# Substitutions in a minibinder against a DUF2794 protein

The target, a DUF2794 domain-containing protein from Kiloniellaceae (possibly just one domain of it): MSNLIDLSKKFPETKRTFSGQSKRNPKQIFFTQEEFRKILATYSDHVAKGEWKDYAIDCNSDKACFSIFRHSYENPIFQISKRKNSKYWEYALNTQHRTIKRSRELSTILNLLKDPLKLV

The starting binder, 67 residues long: QIYFRLSVTFDENGIAEVYLKPNDDSEEVKKQIKKYLEIIEEVYLEMRKKFGKFRIEFSEELRELLQ

Backbone model:
């Protein structure tokens, strides 16, 4: 039976993987399932074209991030972030150097990524 | 601080590899990771149907964590 391929390393034993502080942790920010599906659909179009390769999802109490990499071991070329801003969710599209756009709507961010060469 | 990172990388053969680096194993984090993995499998299955190549694999430990 083929297993999932590990990147030369597994993560089962980060030494504190399942011993956390309790129910008093700050609420984490996640992309919803609908948001994640939309992000992955946009990503998959670019992977099929050979433009993008790796991605990572990072979540903490401050934000959720989806980072897009052209090559492994480089800085991300784009990052989509989601934060709580007072009473609404705010999404941002970032490069290494600047924020390209902020919006209350994820669709605005994803529409910009349909033609990433125009973001120069 | 990062509570978890879920990464997908491609190897030189075009196979997507998924790994997880959890810093928090609360039930909320586990539940969210399970949802993400289901969506990732769904998307990559569709990509494989369309393009004939994209395969995704999860480690056994990751599968056991999220069963």
């Amino acid at each position: 039976m083929s297993n999932l391929i590990d990147l030369s390393k597994k993560f089962p034993e980060t030494k504190r993987t399942f011993s956390g502080q309790s129910k008093r942790n700050p609420k984490q920010i996640f992309f919803t399932q609908e948001e994640f599906r939309k992000i992955l659909a946009t990503y998959s179009d670019h992977v099929a074209k050979g433009e993008w390769k790796d991605y990572a999802i990072d979540c903490n109490s401050d934000k959720a991030c989806f980072s897009i990499f052209r090559h492994s071991y480089e800085n991300p070329i784009f990052q989509i972030s989601k934060r709580k801003n007072s009473k609404y969710w705010e999404y941002a599209l970032n490069t290494q150097h600047r924020t390209i756009k902020r919006s209350r709507e994820l669709s605005t961010i994803l529409n910009l990524l349909k033609d990433p060469l125009k973001l120069v | 601080q990062i509570y978890f990172r879920l990464s997908v990388t491609f190897d030189e053969n075009g196979i997507a590899e998924v790994y997880l680096k959890p810093n928090d194993d609360s039930e909320e984090v586990k539940k969210q990771i399970k949802k993400y993995l289901e969506i990732i499998e769904e998307v990559y299955l569709e990509m494989r149907k369309k393009f004939g190549k994209f395969r995704i694999e999860f480690s056994e430990e990751l599968r056991e964590l999220l069963q």

The site on the target comprised a strand (Lys53 to Asn60), a helical face (Gln33 to Ala48) and a loop bearing Gln28, Phe30 and Phe31. The binder's first strand paired with the target strand through backbone hydrogen bonds, while its first helix lay along the loop and helical face. All structures and binding outcomes here came from computation, and none was measured.

Each mutant was made from the incumbent, the best design up to that point, and compared with it. Substitutions were carried forward only when the mutant became the incumbent.

## Y3E, I39R and E57R

Binder Tyr3, in the first strand, lay against target Gln28, Cys59, Asn60 and Ser61. Binder Ile39, in the first helix, touched target Gln33, Phe36 and Arg37, while binder Glu57 made no lasting contact. With Y3E, I39R and E57R introduced, binding was predicted to weaken greatly.

No reliable pose emerged. Placing charges at two packing positions, one beside the target's positive Arg37, was a plausible cause.

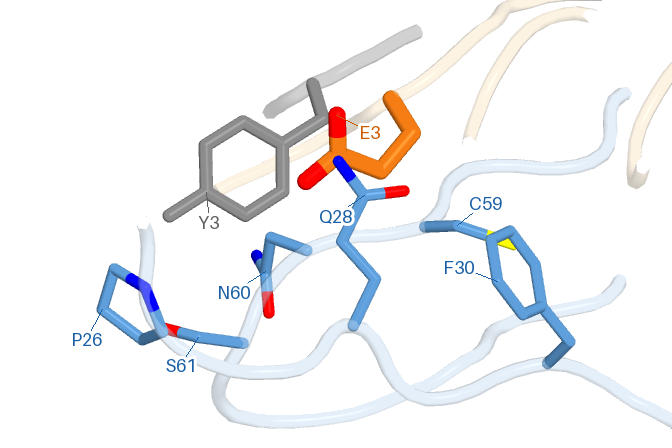
Y3E near target Gln28, Phe30 and Cys59, with the mutant laid onto the earlier pose; close-ups show the old side chain in gray, the new in orange and target residues in blue. Throughout, dashed lines are the polar contacts of just the one model drawn; the text goes by what most predictions agree on, which may be fewer bonds.

## K21I and E57I

Binder Lys21, in the second strand, rested on target Phe11, and binder Glu57, in the third, was clear of the target. The K21I/E57I mutant was predicted to perform on par with the incumbent.

The pose shifted, and neither isoleucine held a contact. The peripheral packing against target Phe11 appeared dispensable.

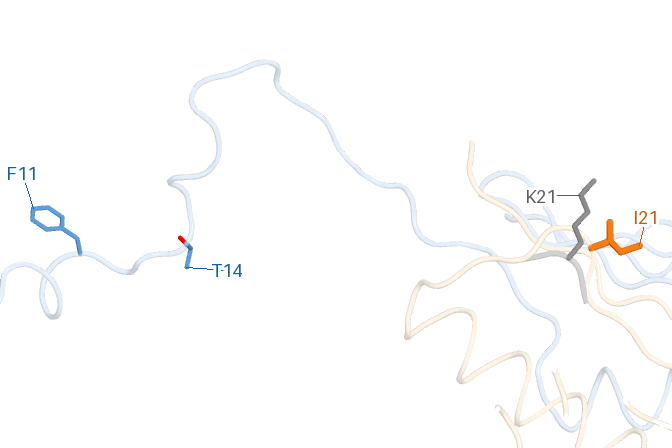
K21I with target Phe11 and Thr14.

## L20F and Q32M

Binder Leu20, in the second strand, lay outside the interface, while binder Gln32, in the first helix, leaned on target Phe30. The computed call for L20F with Q32M was that binding stayed flat.

Binder Met32 still met that ring, and Phe20 found no partner. In the shifted pose, binder Leu6 stopped packing against target Ile57. Extra hydrophobicity brought no evident net benefit.

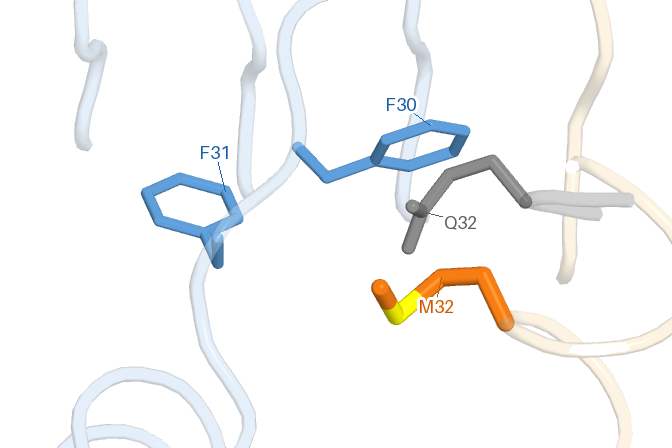
Q32M beside target Phe30 and Phe31.

## E17S and E42H

Binder Glu17, in the second strand, had no stable contact, whereas helical Glu42 formed a salt bridge with target Arg37. After E17S and E42H, modelled binding remained comparable.

The pose moved, and neither new residue engaged the target. The lost bridge probably contributed little, as is common when water competes for both charges.

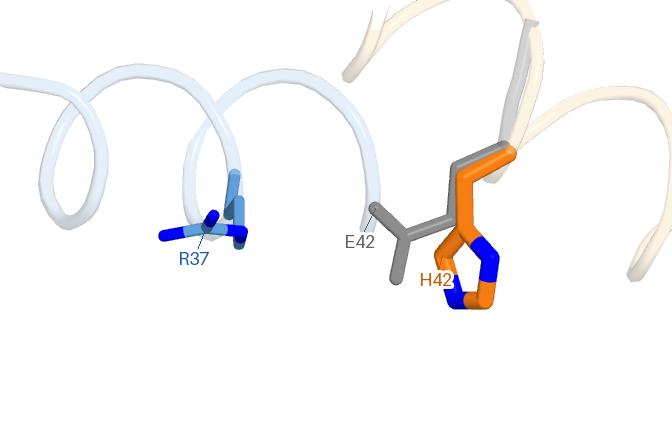
E42H and target Arg37.

## L6F and Y19M

Binder Leu6, midway along the first strand, packed against target Ile57 and shared a backbone hydrogen bond with it. Binder Tyr19, in the second strand, held no contact. The predictions marked L6F with Y19M as a likely setback.

Binder Phe6 touched target Tyr55 and Ile57, but its backbone bond moved to Tyr55, and binder Arg5 lost its salt bridge to target Asp58. Met19 remained unengaged. The bulkier ring may have pushed the strands out of alignment.

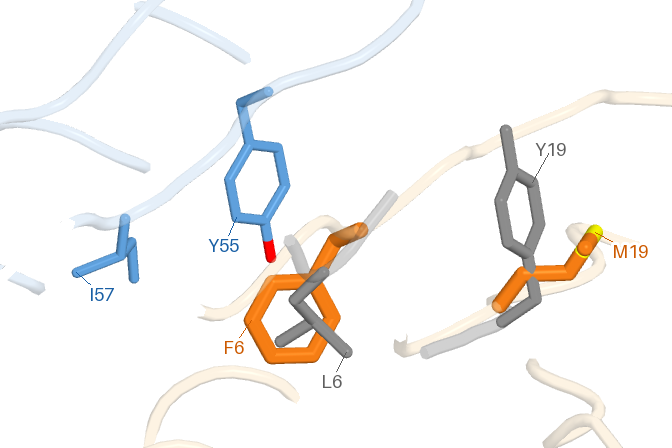
L6F and Y19M with target Tyr55 and Ile57, the old binder laid onto the new pose.

## Y19K, Y36I and I40V

In the binder's first helix, Tyr36 hydrogen-bonded to the backbone of target Phe31 and packed against target Phe36 and Ile57. Binder Ile40 also met target Phe36, while binder Tyr19 had no partner. The predicted affinity of the Y19K/Y36I/I40V mutant came out behind the incumbent's.

Binder Ile36 kept only target Phe36, Val40 merely grazed target Leu40 and Tyr55, and Lys19 stayed clear. Shrinking two neighbouring side chains together may have left this hydrophobic patch underfilled.

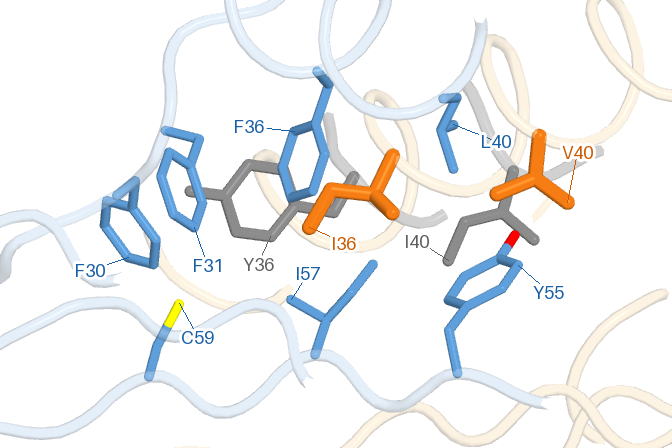
Y36I and I40V among target Phe31, Phe36, Leu40, Tyr55 and Ile57.

## L6Y, K35T and S59D

Binder Leu6 paired with target Ile57, helical Lys35 rested on target Gln33, and loop residue Ser59 brushed target Leu4. Introducing L6Y, K35T and S59D was expected to weaken binding.

Binder Thr35 kept target Gln33, and Asp59 settled against target Leu4. Binder Tyr6, however, switched both its packing and its backbone bond to target Tyr55. The binder also lost its salt bridge to target Asp58 and its hydrogen bond to Asp54, again suggesting that a ring here disturbed the pairing.

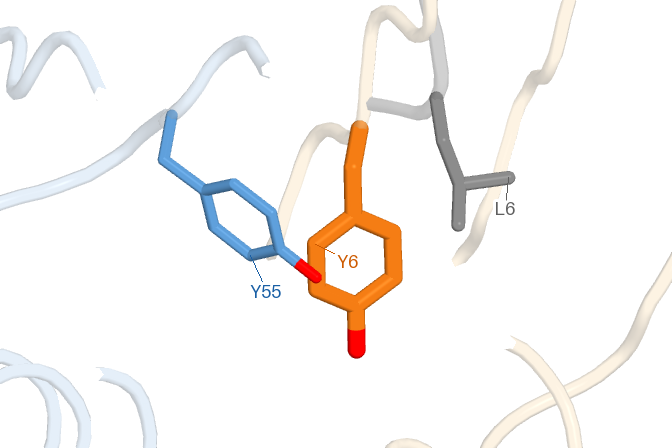
L6Y beside target Tyr55, the old binder laid onto the new pose.

## L6Y and L65G

Binder Leu6 sat against target Ile57, while Leu65, in the binder's second helix, was off the interface. The L6Y/L65G mutant performed worse than the incumbent in the predictions.

Binder Tyr6 lay on target Tyr55 without a backbone bond, and hydrogen bonds from binder Phe4 to target Cys59 and binder Phe10 to target Asp54 disappeared. Gly65 made no contact but could have destabilized its helix. Still, the recurring damage along the strand pointed to position 6.

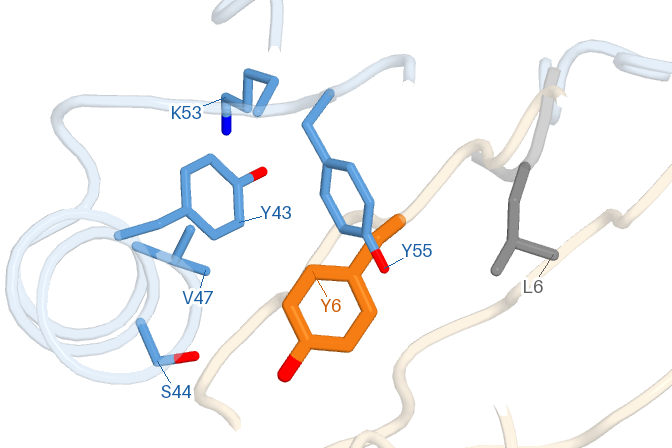
L6Y with target Tyr43, Val47, Lys53 and Tyr55, the old binder laid onto the new pose.

## S7A and Y36W

Binder Ser7, in the first strand, skimmed target Tyr55 and Ala56. Binder Tyr36 bonded to the target's Phe31 backbone and touched its Phe36 and Ile57. For S7A with Y36W, the call was that predicted binding went down.

Binder Trp36 added target Phe30 to its packing but lost the hydrogen bond, and Ala7 held no contact. Binder Phe10 also lost its bond to target Asp54. The larger ring may have displaced the binder.

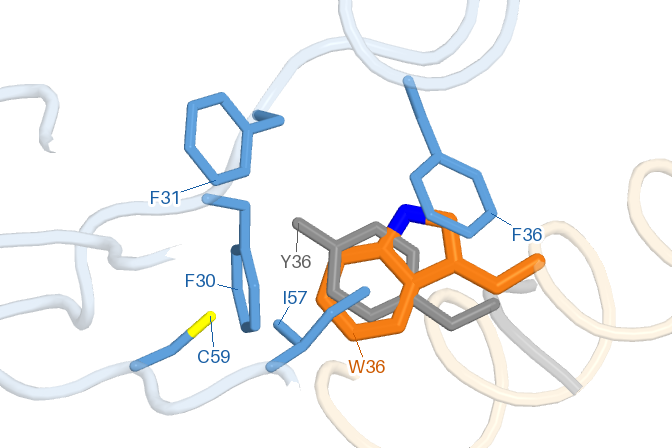
Y36W among target Phe30, Phe31, Phe36 and Ile57.

## V8Y, F10Y and Y36F

In the first strand, binder Val8 paired with and packed against target Tyr55, and binder Phe10 touched target Lys53 and bonded to Asp54. Binder Tyr36 offered its hydroxyl to the target's Phe31 backbone. Modelled binding deteriorated sharply after V8Y, F10Y and Y36F.

The complex could not be placed with confidence, leaving no contacts to explain the result. Crowding along the paired strand was one possibility, perhaps compounded by the missing hydroxyl.

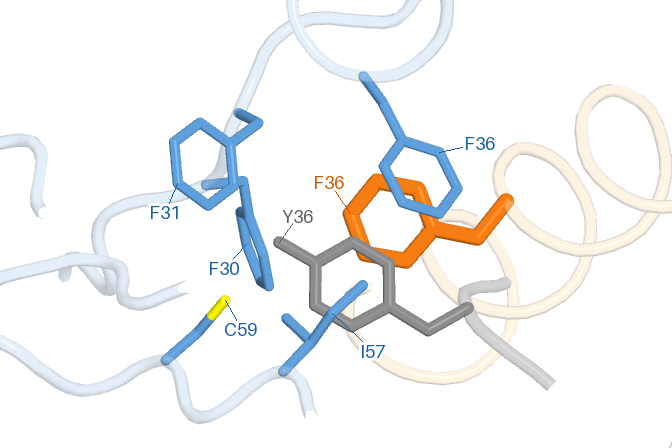
Y36F with target Phe30, Phe31, Phe36 and Ile57.

## Y3L, S7K and Q32T

Binder Tyr3 lay against target Gln28 and Cys59 through Ser61, binder Ser7 skimmed target Tyr55 and Ala56, and binder Gln32 met target Phe30. Y3L, S7K and Q32T together were predicted to be an improvement, and this mutant became the incumbent.

Binder Leu3 gave up target Ser61 but reached Phe30, Lys7 lay across target Ala56 and Phe69, and Thr32 retained target Phe30. In the shifted pose, binder Val29 also met that ring, while binder Gln1 and Ser26 hydrogen-bonded to target Ser61 and Gln28, respectively. Fuller burial of target Phe30 plausibly helped, though the credit could not be divided.

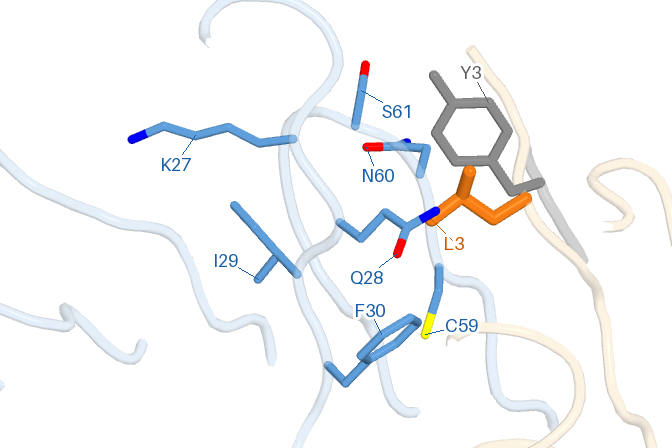
Y3L near target Gln28, Phe30, Cys59 and Asn60, the old binder laid onto the new pose.

## E28K, V43H and F54Y

In the first helix, binder Glu28 touched target Phe30, and binder Val43 touched target Leu40. Binder Phe54, in a loop, covered target Val47 and Ala48. The computed affinity of the E28K/V43H/F54Y mutant came out ahead, making it the new incumbent.

Binder His43 hydrogen-bonded to the backbone of target Leu40 and packed against target Leu40, Tyr43 and Ser44. Binder Lys28 kept target Phe30, and Tyr54 kept only target Val47. A polar ring seemed suited to this partly polar stretch of helix, although it was not tested alone.

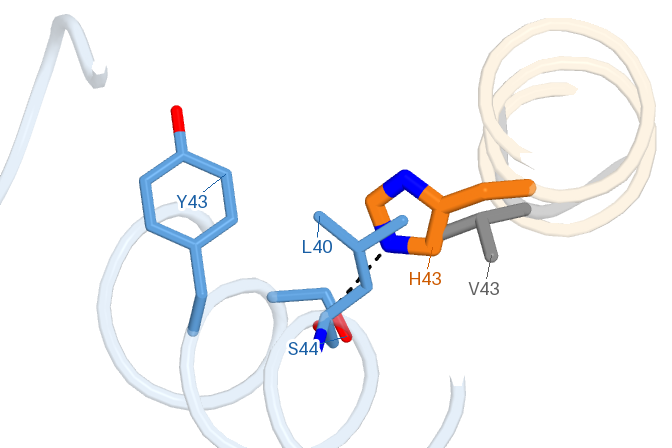
V43H against target Leu40, Tyr43 and Ser44.

## I2L and F10L

Binder Ile2, just before the first strand, brushed target Cys59 and Asn60. Binder Phe10 touched target Lys53, its backbone bonded to target Asp54. With I2L and F10L, binding was predicted to improve greatly, and both passed into the new incumbent.

Binder Leu2 still made only glancing contact, and Leu10 kept its predecessor's interactions. Elsewhere, binder Lys7 reached target Asp54, and binder Lys50 formed a salt bridge with target Asp45. The smaller leucine may have let the binder seat better, but the contacts hardly explained so large a gain.

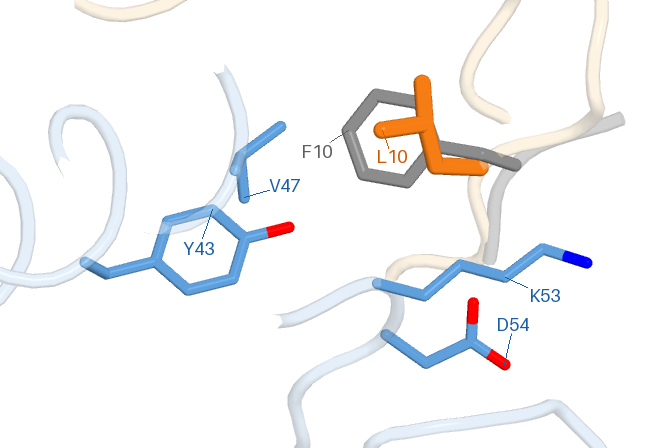
F10L near target Tyr43, Val47, Lys53 and Asp54.

## K35R, Y36V and F51Y

Along the first helix, binder Lys35 touched target Gln33, and binder Phe51 touched target Ala48. Binder Tyr36 bonded to target Phe31 and packed against target Phe31, Phe36 and Ile57. The K35R/Y36V/F51Y mutant was predicted to perform about as well as the incumbent.

Binder Arg35 gained a hydrogen bond to target Gln33 but approached the like-charged Arg37. Binder Val36 met target Phe30 and Phe36, and Tyr51 kept target Ala48. Tyrosine at 36 thus appeared replaceable in this setting, perhaps because gains in the shifted pose offset the losses.

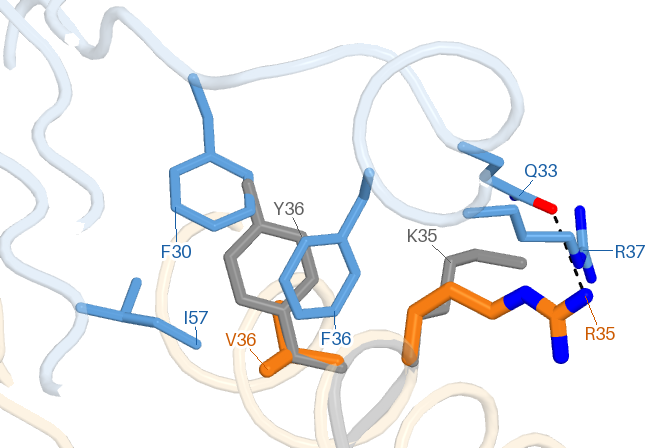
Y36V and K35R with target Phe30, Gln33, Phe36 and Arg37, the old binder laid onto the new pose.

## Q1T, F4N and R5E

Binder Gln1 shared a backbone bond with target Ser61. In the first strand, binder Phe4 paired with target Cys59 and covered Phe30, and binder Arg5 bridged to target Asp58. The computed call for Q1T, F4N and R5E was a drop in binding.

Binder Thr1 disengaged, Asn4 only grazed the target strand, and Glu5 sat against the like-charged target Asp58. Binder Leu3 lost its backbone bond to target Cys59 as well. Lost hydrophobic cover and charge repulsion probably combined to loosen this end.

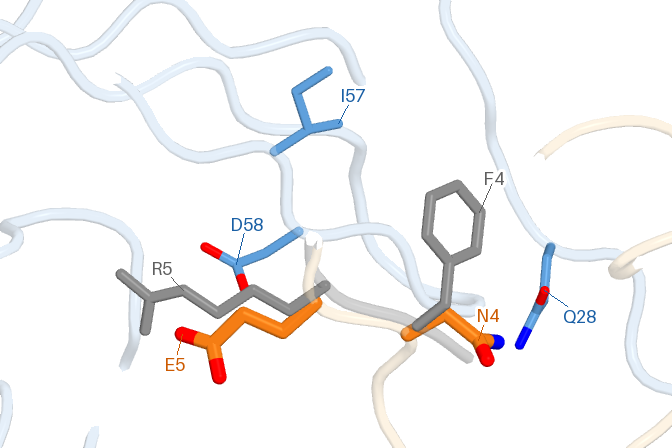
R5E and F4N near target Gln28, Ile57 and Asp58, the old binder laid onto the new pose.

## R5Y and D11N

Binder Arg5 formed a salt bridge with target Asp58, and binder Asp11, in the same strand, brushed target Lys53. Predicted binding remained comparable after R5Y and D11N.

Binder Tyr5 lay on target Ala56 and Asp58, binder Phe4 gained target Ile57, and Asn11 stayed marginal. Packing apparently made up for the bridge, so position 5 did not seem to require a positive charge.

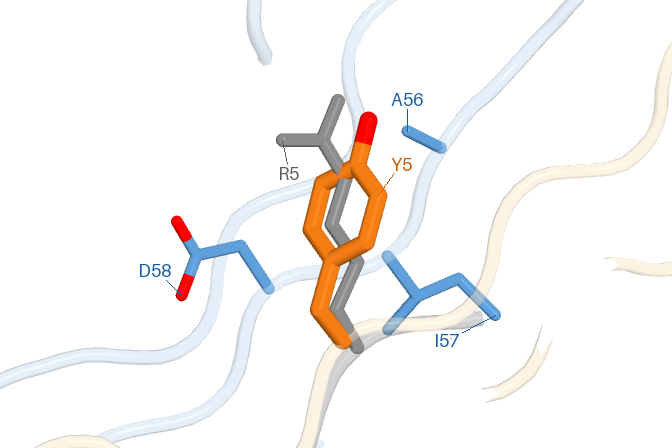
R5Y over target Ala56, Ile57 and Asp58, the old binder laid onto the new pose.

## K7L and H43D

Binder Lys7 stretched over target Asp54, Ala56 and Phe69. Binder His43 bonded to target Leu40 and also touched target Tyr43 and Ser44. By prediction, K7L with H43D was likely a wash.

Binder Leu7 made only slight contact. Binder Asp43 kept packing against target Leu40 and hydrogen-bonded to Ser44, while binder Tyr44 bonded to target Tyr43. These polar contacts may have compensated, suggesting that neither old side chain was essential.

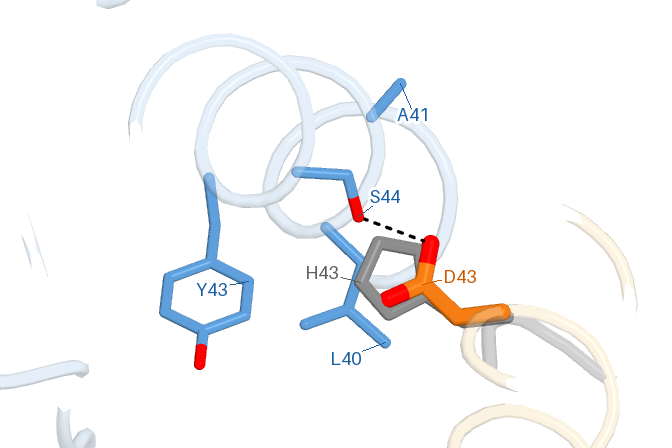
H43D beside target Leu40, Tyr43 and Ser44, the old binder laid onto the new pose.

## L2I, F4L and L10I

Binder Leu2 skimmed target Asp58 through Asn60, binder Phe4 covered target Phe30 and Cys59, and binder Leu10 met target Lys53 and Asp54. The modelled affinity of the L2I/F4L/L10I mutant came out behind the incumbent's.

The replacements kept nearly the same partners. However, binder Gln1 lost its bond to target Ser61, and binder Leu3 no longer packed against target Phe30 or Cys59. Side-chain shape seemed to matter beyond hydrophobicity, possibly by positioning the neighbours.

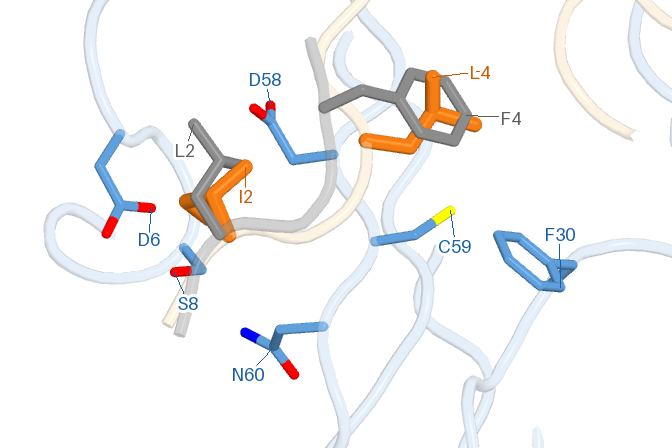
F4L and L2I near target Phe30, Asp58, Cys59 and Asn60.

## L3I, L10E and D24E

Binder Leu3 packed against target Gln28, Phe30, Cys59 and Asn60, binder Leu10 met target Lys53 and Asp54, and loop residue Asp24 brushed target Gln28. Introducing L3I, L10E and D24E was expected to weaken binding severely.

Binder Ile3 and Val29 both missed target Phe30, while Glu24 remained marginal. Binder Glu10 lost the packing and the backbone bond, and formed no salt bridge with target Lys53. Both ends of the paired strand probably suffered.

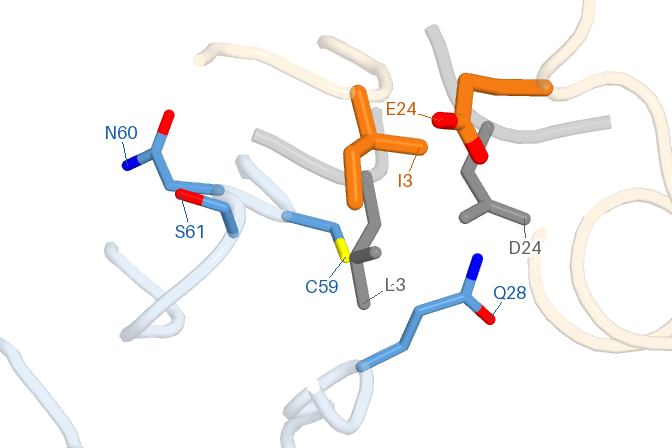
L3I and D24E near target Gln28, Cys59 and Asn60, the old binder laid onto the new pose.

## The resulting design

The best design overall carried I2L, Y3L, S7K, F10L, E28K, Q32T, V43H and F54Y. It was predicted to bind far better than the starting binder, through a confidently modelled interface.

Its sequence: QLLFRLKVTLDENGIAEVYLKPNDDSEKVKKTIKKYLEIIEEHYLEMRKKFGKYRIEFSEELRELLQ

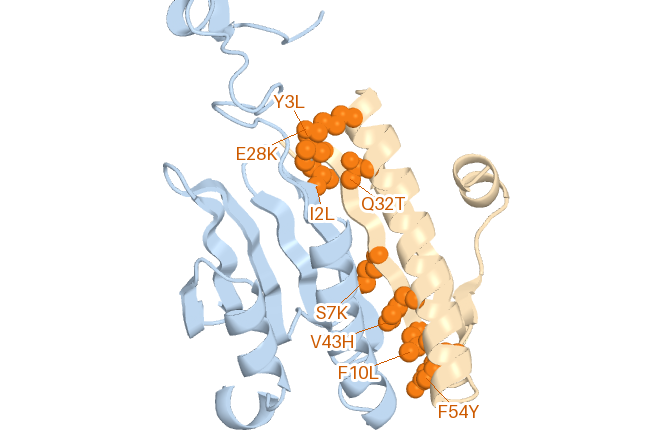
The whole final complex, with the target in pale blue, the binder in pale orange and side chains that differ from the start as orange spheres.

## What the target wanted from a binder

The predictions favored an intact strand pairing, with binder positions 3, 4, 6, 8 and 10 hydrogen-bonded along target Asp54 to Cys59. The preferred side chains were hydrophobic and of particular shape: leucine at 3, 6 and 10, phenylalanine at 4 and valine at 8. Because substitutions always came in groups, each preference remained an inference.

They also favored enclosing target Phe30 with binder Leu3, Phe4, Val29 and Thr32, and covering target Phe36 with binder Tyr36, Ile39 and Ile40. Position 36 tolerated valine in one mutant, though no replacement accompanied a gain. Binder position 43 suited a polar side chain able to hydrogen-bond to the target helix, while the salt bridges from binder Arg5 and Glu42 appeared optional.

The modelled outcomes argued against aromatic rings at binder position 6, added bulk at 8, charges at 3, 10 or 39, a small polar residue at 4, and an acid facing target Asp58.